User: The target is a transferase from Actinomycetes: MRNRPFVWGVRCFYKLIAQRLDRRIPGARVLRCWCAEKICAEVRGPVMIHSHVSLPPTLRMGRGAAIGQGTRILGLGRVFLGAYVNMGPECLFITGDHPVPKVGESFRDHAPVHADIVVEEDVFLGARVTVLPGVTIGRGAAVGAGSVVTKDVPSDMVVAGNPARVIRAREK
The starting design is a 65-residue minibinder: DPDYYPYYMDAKRYAERKGIPFDRDGIRAYLEDLARKLSKSSKIKDDPTSEEDIDALADILEAFQ

Folding the sequences together gives this model.
């Protein structure tokens, strides 16, 4: 059972101080990892969290997972990062989506629909990859930089583009 | 946290539609409804209970009050 005032304090400290520390400052990454352990739903061992990374309470990280600099996680859905997931900077995980209403209805009158994102173990995401709500990226997949992943990615596939498409299977 | 303000407003609208007070319990009701919807669409079968998630999200949303 986590102590709510303590967790809130660590969240504020992370937002104001720890996330902003340059990677070259000794201990910055260790400090960010410690913050994640206190404020995220689950951190299963040592992780790497670069500067300016969103740490929502709904984030779950497997051992050895790394989140690239400037990566943001939006929405109320859960994000699962498997063991040894790695990524380039400025990725975007979108867990909430606004349905497009009929003409004449305002977007403001419709609540977002939220869905989980699952990134299985040993996945690599290139820089500036966007992942949409409800997507599962299968174990060992590789996603090219700048891609927008709109649908599930099969295990051990290389995908790229907007929307991302399978380019090839990884070589055995 | 400004990224959460739209969801604070969604929680307020939810409480108004349900005719319940918009306090922490109303915020939790919104979040519990969201958790049920997520569970229906979830591909994760043995996910740990989200009680701690709901508490943390409630703290974040309550901070706007």
């Amino acid at each position: 059972m986590r102590n709510r005032p303590f967790v809130w304090g660590v969240r504020c400290f992370y937002k104001l101080i720890a996330q902003r520390l340059d990677r070259r400052i000794p201990g910055a990454r260790v400090l960010r990892c410690w913050c994640a352990e206190k404020i995220c739903a689950e951190v299963r061992g040592p992780v790497m969290i670069h500067s300016h990374v969103s740490l929502p309470p709904t984030l779950r990280m497997g051992r050895g997972a790394a989140i690239g600099q400037g990566t943001r996680i939006l929405g109320l859905g859960r994000v699962f990062l498997g063991a040894y997931v790695n990524m380039g900077p400025e990725c975007l995980f979108i867990t909430g989506d606004h349905p497009v209403p009929k003409v004449g209805e305002s977007f403001r009158d419709h609540a977002p629909v939220h869905a989980d994102i699952v990134v299985e173990e040993d996945v690599f995401l290139g820089a500036r990859v966007t992942v949409l709500p409800g997507v599962t990226i299968g174990r060992g997949a590789a996603v090219g930089a700048g891609s927008v992943v709109t649908k599930d990615v099969p295990s051990d596939m290389v995908v790229a583009g907007n929307p991302a498409r399978v380019i090839r299977a990884r070589e055995k | 946290d400004p990224d959460y303000y739209p969801y604070y407003m969604d929680a307020k609208r939810y409480a108004e539609r349900k005719g319940i007070p918009f306090d922490r319990d109303g915020i939790r009701a919104y979040l519990e409804d969201l958790a049920r919807k997520l569970s229906k669409s979830s591909k994760i079968k043995d996910d740990p209970t989200s009680e701690e998630d709901i508490d943390a999200l409630a703290d974040i949303l309550e901070a706007f009050q």
How does it sit on the target?

Reply: Its first two helices gather around target L76 and H114, a loop crosses target F80, and the third helix lies along target P57 and W8, with acidic side chains meeting target R60 and R4. All structures and binding changes here come from computation, not experiment.

User: Take that as the parent. Binder D10 touches target P112, K43 pairs with target D152, and D47 meets target R60 and F80. What does D10Y+K43N+D47V do?

Reply: The calculation strongly disfavors it and finds no reliable placement. Removing the loop's salt bridges may be responsible, though the mutations are not separated.

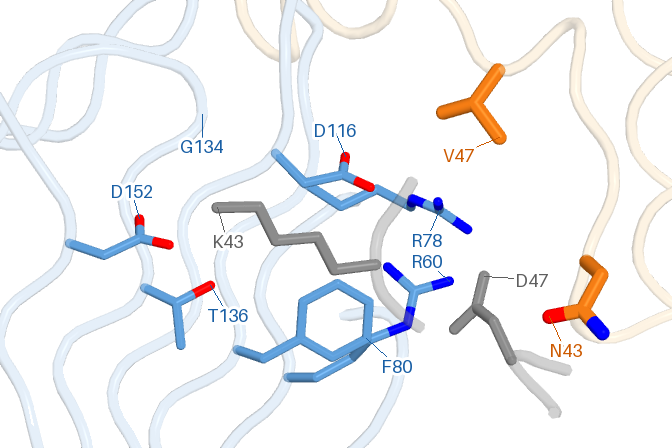
D47V and K43N are overlaid on the parent's pose near target R60, F80 and D152, with old side chains gray, new ones orange and target residues blue. Here and below, any dashes link polar atoms that lie close in one sampled model; the discussion ignores those that don't recur across predictions.

User: Binder Y4 rests on target L76, D10 on target P112, and R24 lies near target R4. How about Y4R+D10R+R24P?

Reply: A much weaker binder is expected, with no dependable pose. Proline could disrupt helix 2, and arginine may suit the target leucine less than tyrosine does.

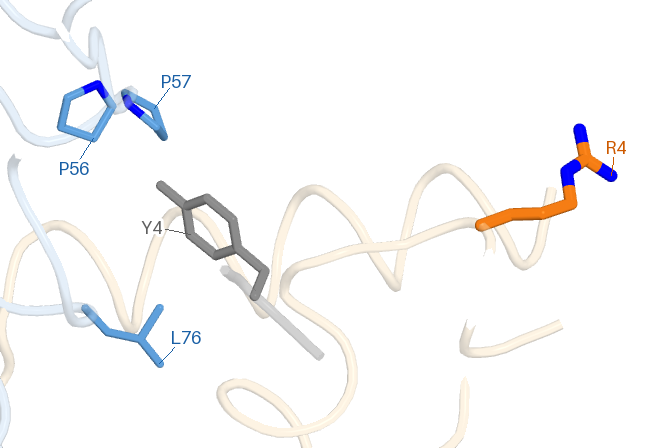
Y4R is shown in the parent's pose with target P56, P57 and L76.

User: What of R13T+R24Q+E62Q? Of these binder residues, only R24, beside target R4, stays near the target.

Reply: This mutant is heavily disfavored and cannot be placed with confidence. The contacts do not explain why, since removing a like charge ought to help.

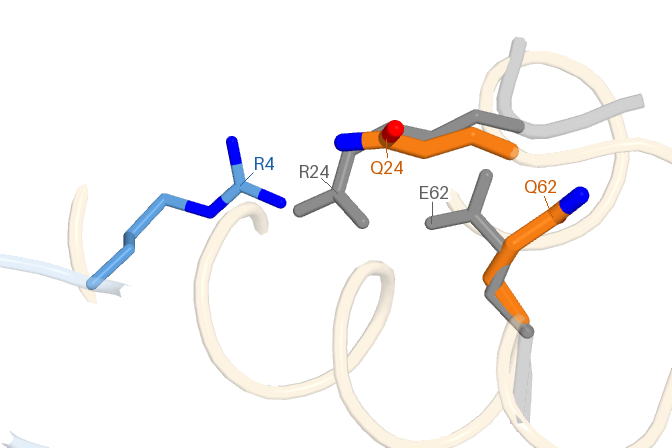
R24Q and E62Q appear in the parent's pose with target R4.

User: Binder Y7, in helix 1, lies against target G75, L76 and H114. What happens with Y7P?

Reply: Predicted binding is far weaker, and the pose becomes uncertain. Proline removes the broad aromatic surface and probably distorts the helix too.

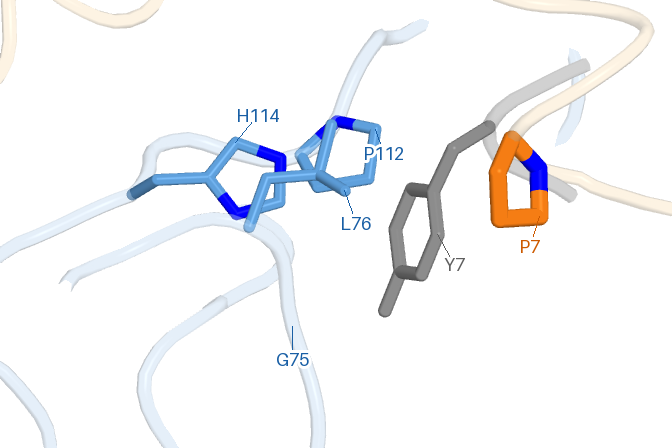
Y7P is overlaid on the parent's pose by target G75, L76 and H114.

User: Binder L34, in helix 2, also touches target L76 and H114. And L34S?

Reply: The calculation is about neutral, so the parent stays. Serine only grazes target L76, and binder L38 loses target G77 and H114. Binder L31 now reaches target L76, which may compensate.

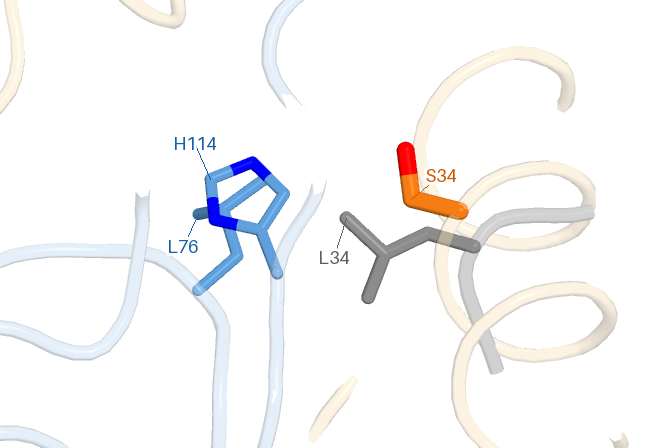
L34S is shown with target L76 and H114.

User: What if that leucine changes along with binder D53, the salt-bridge partner of target R60, in L34K+D53I?

Reply: The pair is strongly disfavored, with no trustworthy pose. Putting a charge beside a target leucine and taking an acid from a target arginine could each be costly.

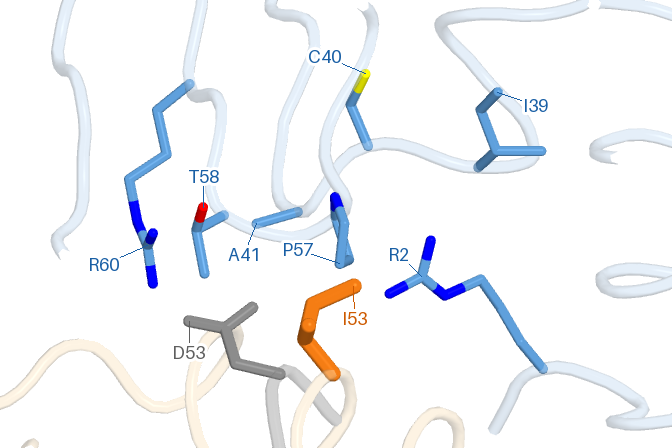
D53I is drawn in the parent's pose near target A41, T58 and R60.

User: Binder S39 has no steady partner, while A63 touches target W8. How does S39Q+A63E fare?

Reply: It is favored and becomes the parent. Binder Q39 brushes target R78 and E63 stays against target W8, although K43 loses its hydrogen bond to the backbone of target G134. Longer reach or added negative charge near a basic target helix might help, but neither mutation is isolated.

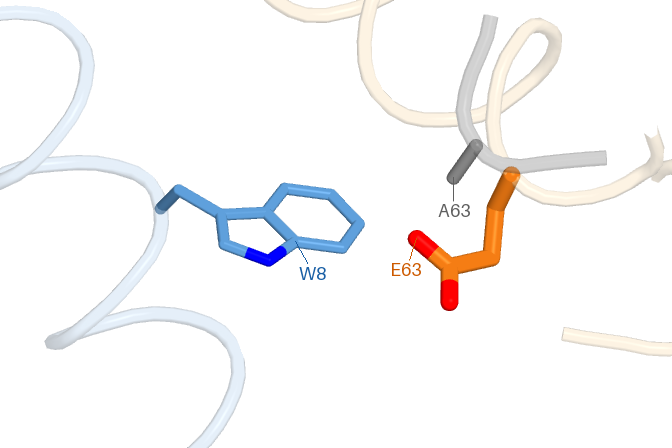
A63E is shown beside target W8.

User: Binder D3 pairs with target R72 and touches target L74. What about D3P?

Reply: It is expected to be a weaker binder. The pose changes, putting the proline against target F13, L31 and W34. The salt bridge may help orient this parent.

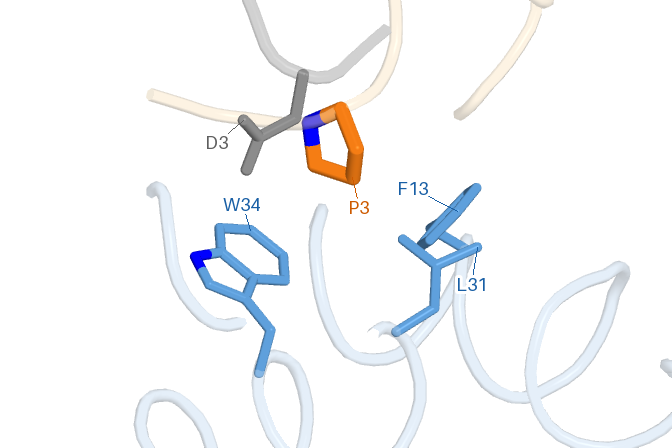
D3P appears near target F13, L31 and W34, with the parent overlaid on the mutant's pose.

User: Binder D53, in helix 3, still pairs with target R60. What does D53E do?

Reply: The calculation favors it greatly, and it is carried forward. Glutamate keeps the salt bridge and adds contact with target A41 and T58, while binder E52 loses its bonds to target R2. The extra methylene probably lets the acid lie against the surface while reaching its partner.

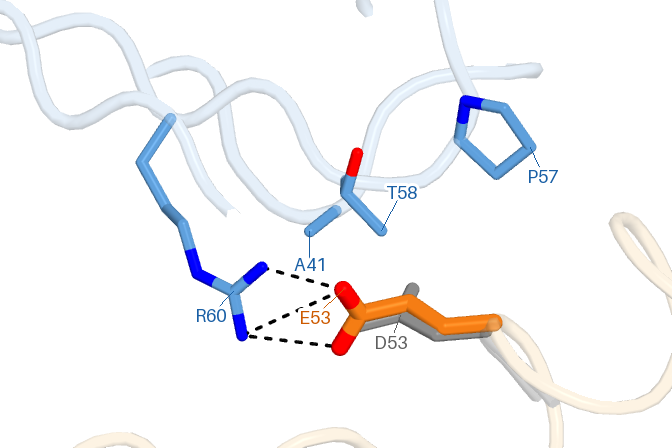
D53E is shown among target A41, T58 and R60.

User: In this parent, binder Q39 hydrogen-bonds to target R78, and E53 has those contacts. And Q39R+E53D?

Reply: Much weaker binding is predicted. Binder R39 has no steady partner, perhaps repelled by target R78. Aspartate retains the salt bridge but gives up target A41 and T58, again suggesting that length matters.

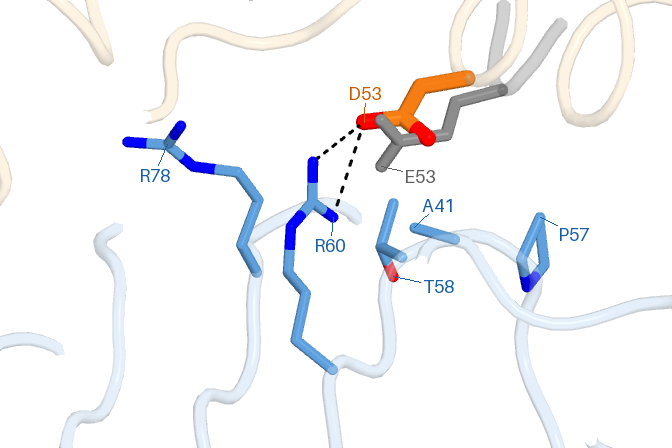
E53D is drawn with target A41, T58 and R60.

User: Binder L38 touches target G77, H114 and A115; K43 bonds to target T136 and D152; I44 covers target F80 and V118. What of L38K+K43E+I44M?

Reply: This combination is sharply disfavored. Binder K38 only skims target H114, E43 has no lasting contact, and M44 keeps just target F80. Binder Q39 and S42 also lose their hydrogen bonds to target R78. Charge reversal beside target D152 and poorer nonpolar fit are both plausible causes.

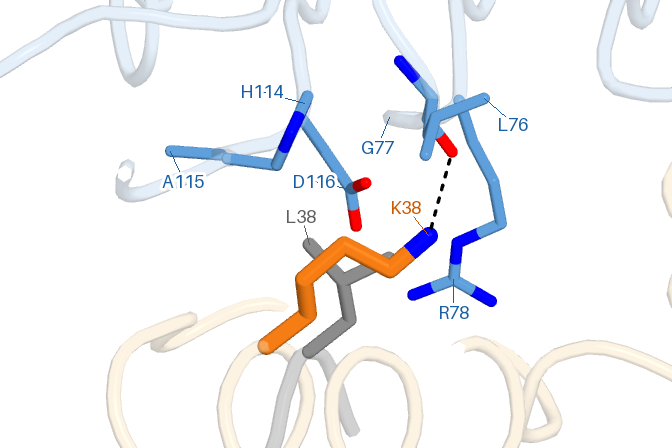
L38K appears with target G77, H114 and A115.

User: How about Q39S+T49Y+I60A? Binder Q39 bonds to target R78, T49 grazes target R60 and R78, and I60 rests against target R11 and P57.

Reply: A far weaker binder is expected. The tyrosine meets target T58 and R78 and bonds to the backbone of target L76. However, serine scarcely reaches target R78, alanine loses contact, and the binder loop loses backbone hydrogen bonds to target R60. Those losses apparently outweigh the gains.

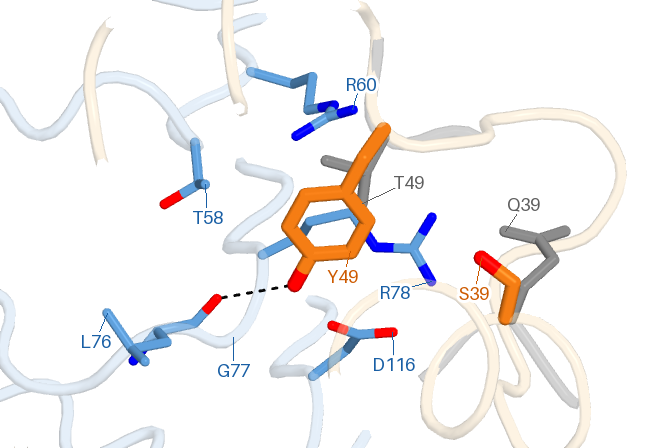
T49Y and Q39S are shown near target T58, L76 and R78.

User: Binder Y7 now touches target G75, L76, P112 and H114, and I60 still meets target R11 and P57. What does Y7E+I60W give?

Reply: It is strongly disfavored. Glutamate keeps only target L76, and tryptophan also lands there, away from isoleucine's partners. Binder D3 and Y4 lose their contacts, suggesting that helix 1 is less well seated.

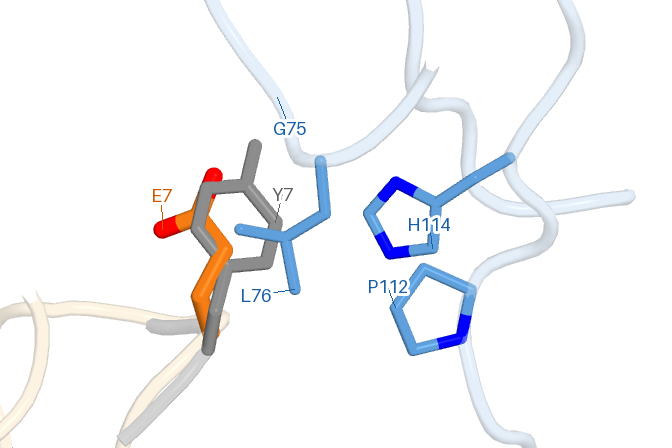
Y7E is drawn with target G75, L76, P112 and H114.

User: What about R24Q alone, at the binder arginine near target R4?

Reply: The calculation disfavors it heavily, and no convincing pose emerges. The interface contacts offer no explanation; the arginine might support the binder's own fold.

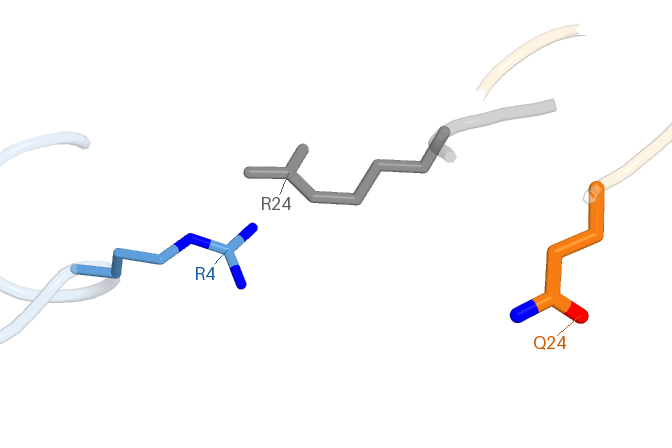
R24Q is overlaid on the parent's pose near target R4.

User: Binder L34 touches target L76 and H114, L38 meets target G77, H114 and A115, and E52 touches target M1. And L34V+L38V+E52D?

Reply: This mutant is expected to be a stronger binder and becomes the parent. The valines keep those partners except target G77, binder L31 gains target L76, and D52 adds contact with target R2, including a hydrogen bond to its backbone. The binder loop loses backbone bonds to target R60, so these seem dispensable. Smaller side chains may fit more closely, but no single mutation can take the credit.

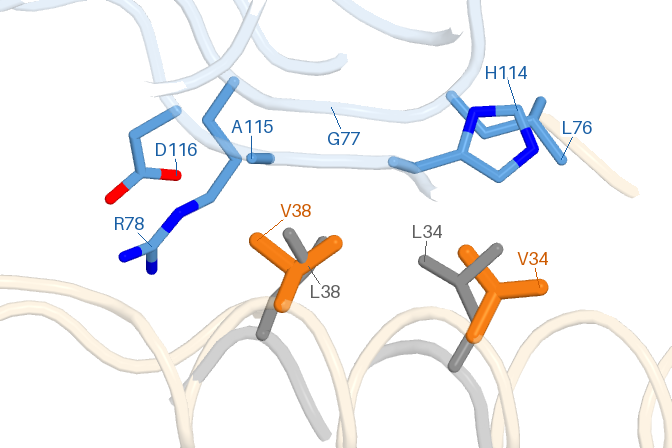
L38V and L34V appear with target L76, H114 and A115.

User: Binder I44 lies on target F80 and V118, and E63 on target W8. How does I44M+E63V do?

Reply: It is disfavored by a wide margin. Neither new residue holds a steady contact, the pose shifts, and binder D3, L31 and V38 lose contacts too. Flexible methionine may anchor the loop poorly, or valine may unsettle the end of helix 3.

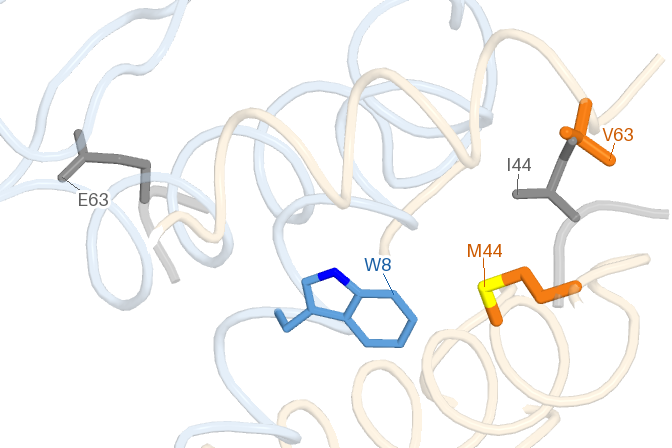
I44M and E63V are shown with target W8, the parent overlaid on the mutant's pose.

User: Which design comes out best, and what does this target want?

Reply: The best carries S39Q+A63E, D53E and L34V+L38V+E52D. It is strongly favored over the start, with a confidently predicted interface.
Its sequence is: DPDYYPYYMDAKRYAERKGIPFDRDGIRAYLEDVARKVQKSSKIKDDPTSEDEIDALADILEEFQ

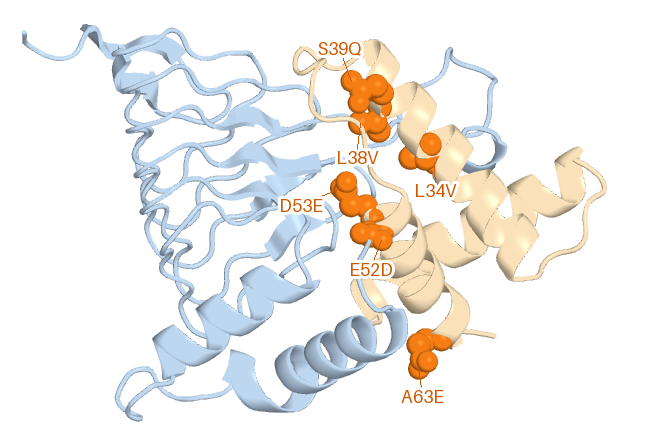
The whole complex shows the target in pale blue and the binder in pale orange, with side chains that differ from the start as orange spheres.

The predictions favor nonpolar cover for target L76 and H114, supplied by binder Y4, Y7, Y30 and L31 and compact side chains at 34 and 38. Binder I44 covers target F80 and V118, and I60 covers target P57, though both are varied only in combination.

Around these patches, they favor matching polar partners. The clearest case is glutamate at binder 53, reaching target R60 while touching target A41 and T58. Less directly supported are binder D47 by target R60, K43 by target D152, Q39 by target R78, D52 by target R2 and E63 by target W8.

They disfavor proline at binder 3 or 7, glutamine in place of binder R24, and combinations that remove the loop's salt bridges or put charges into the nonpolar patch around target L76.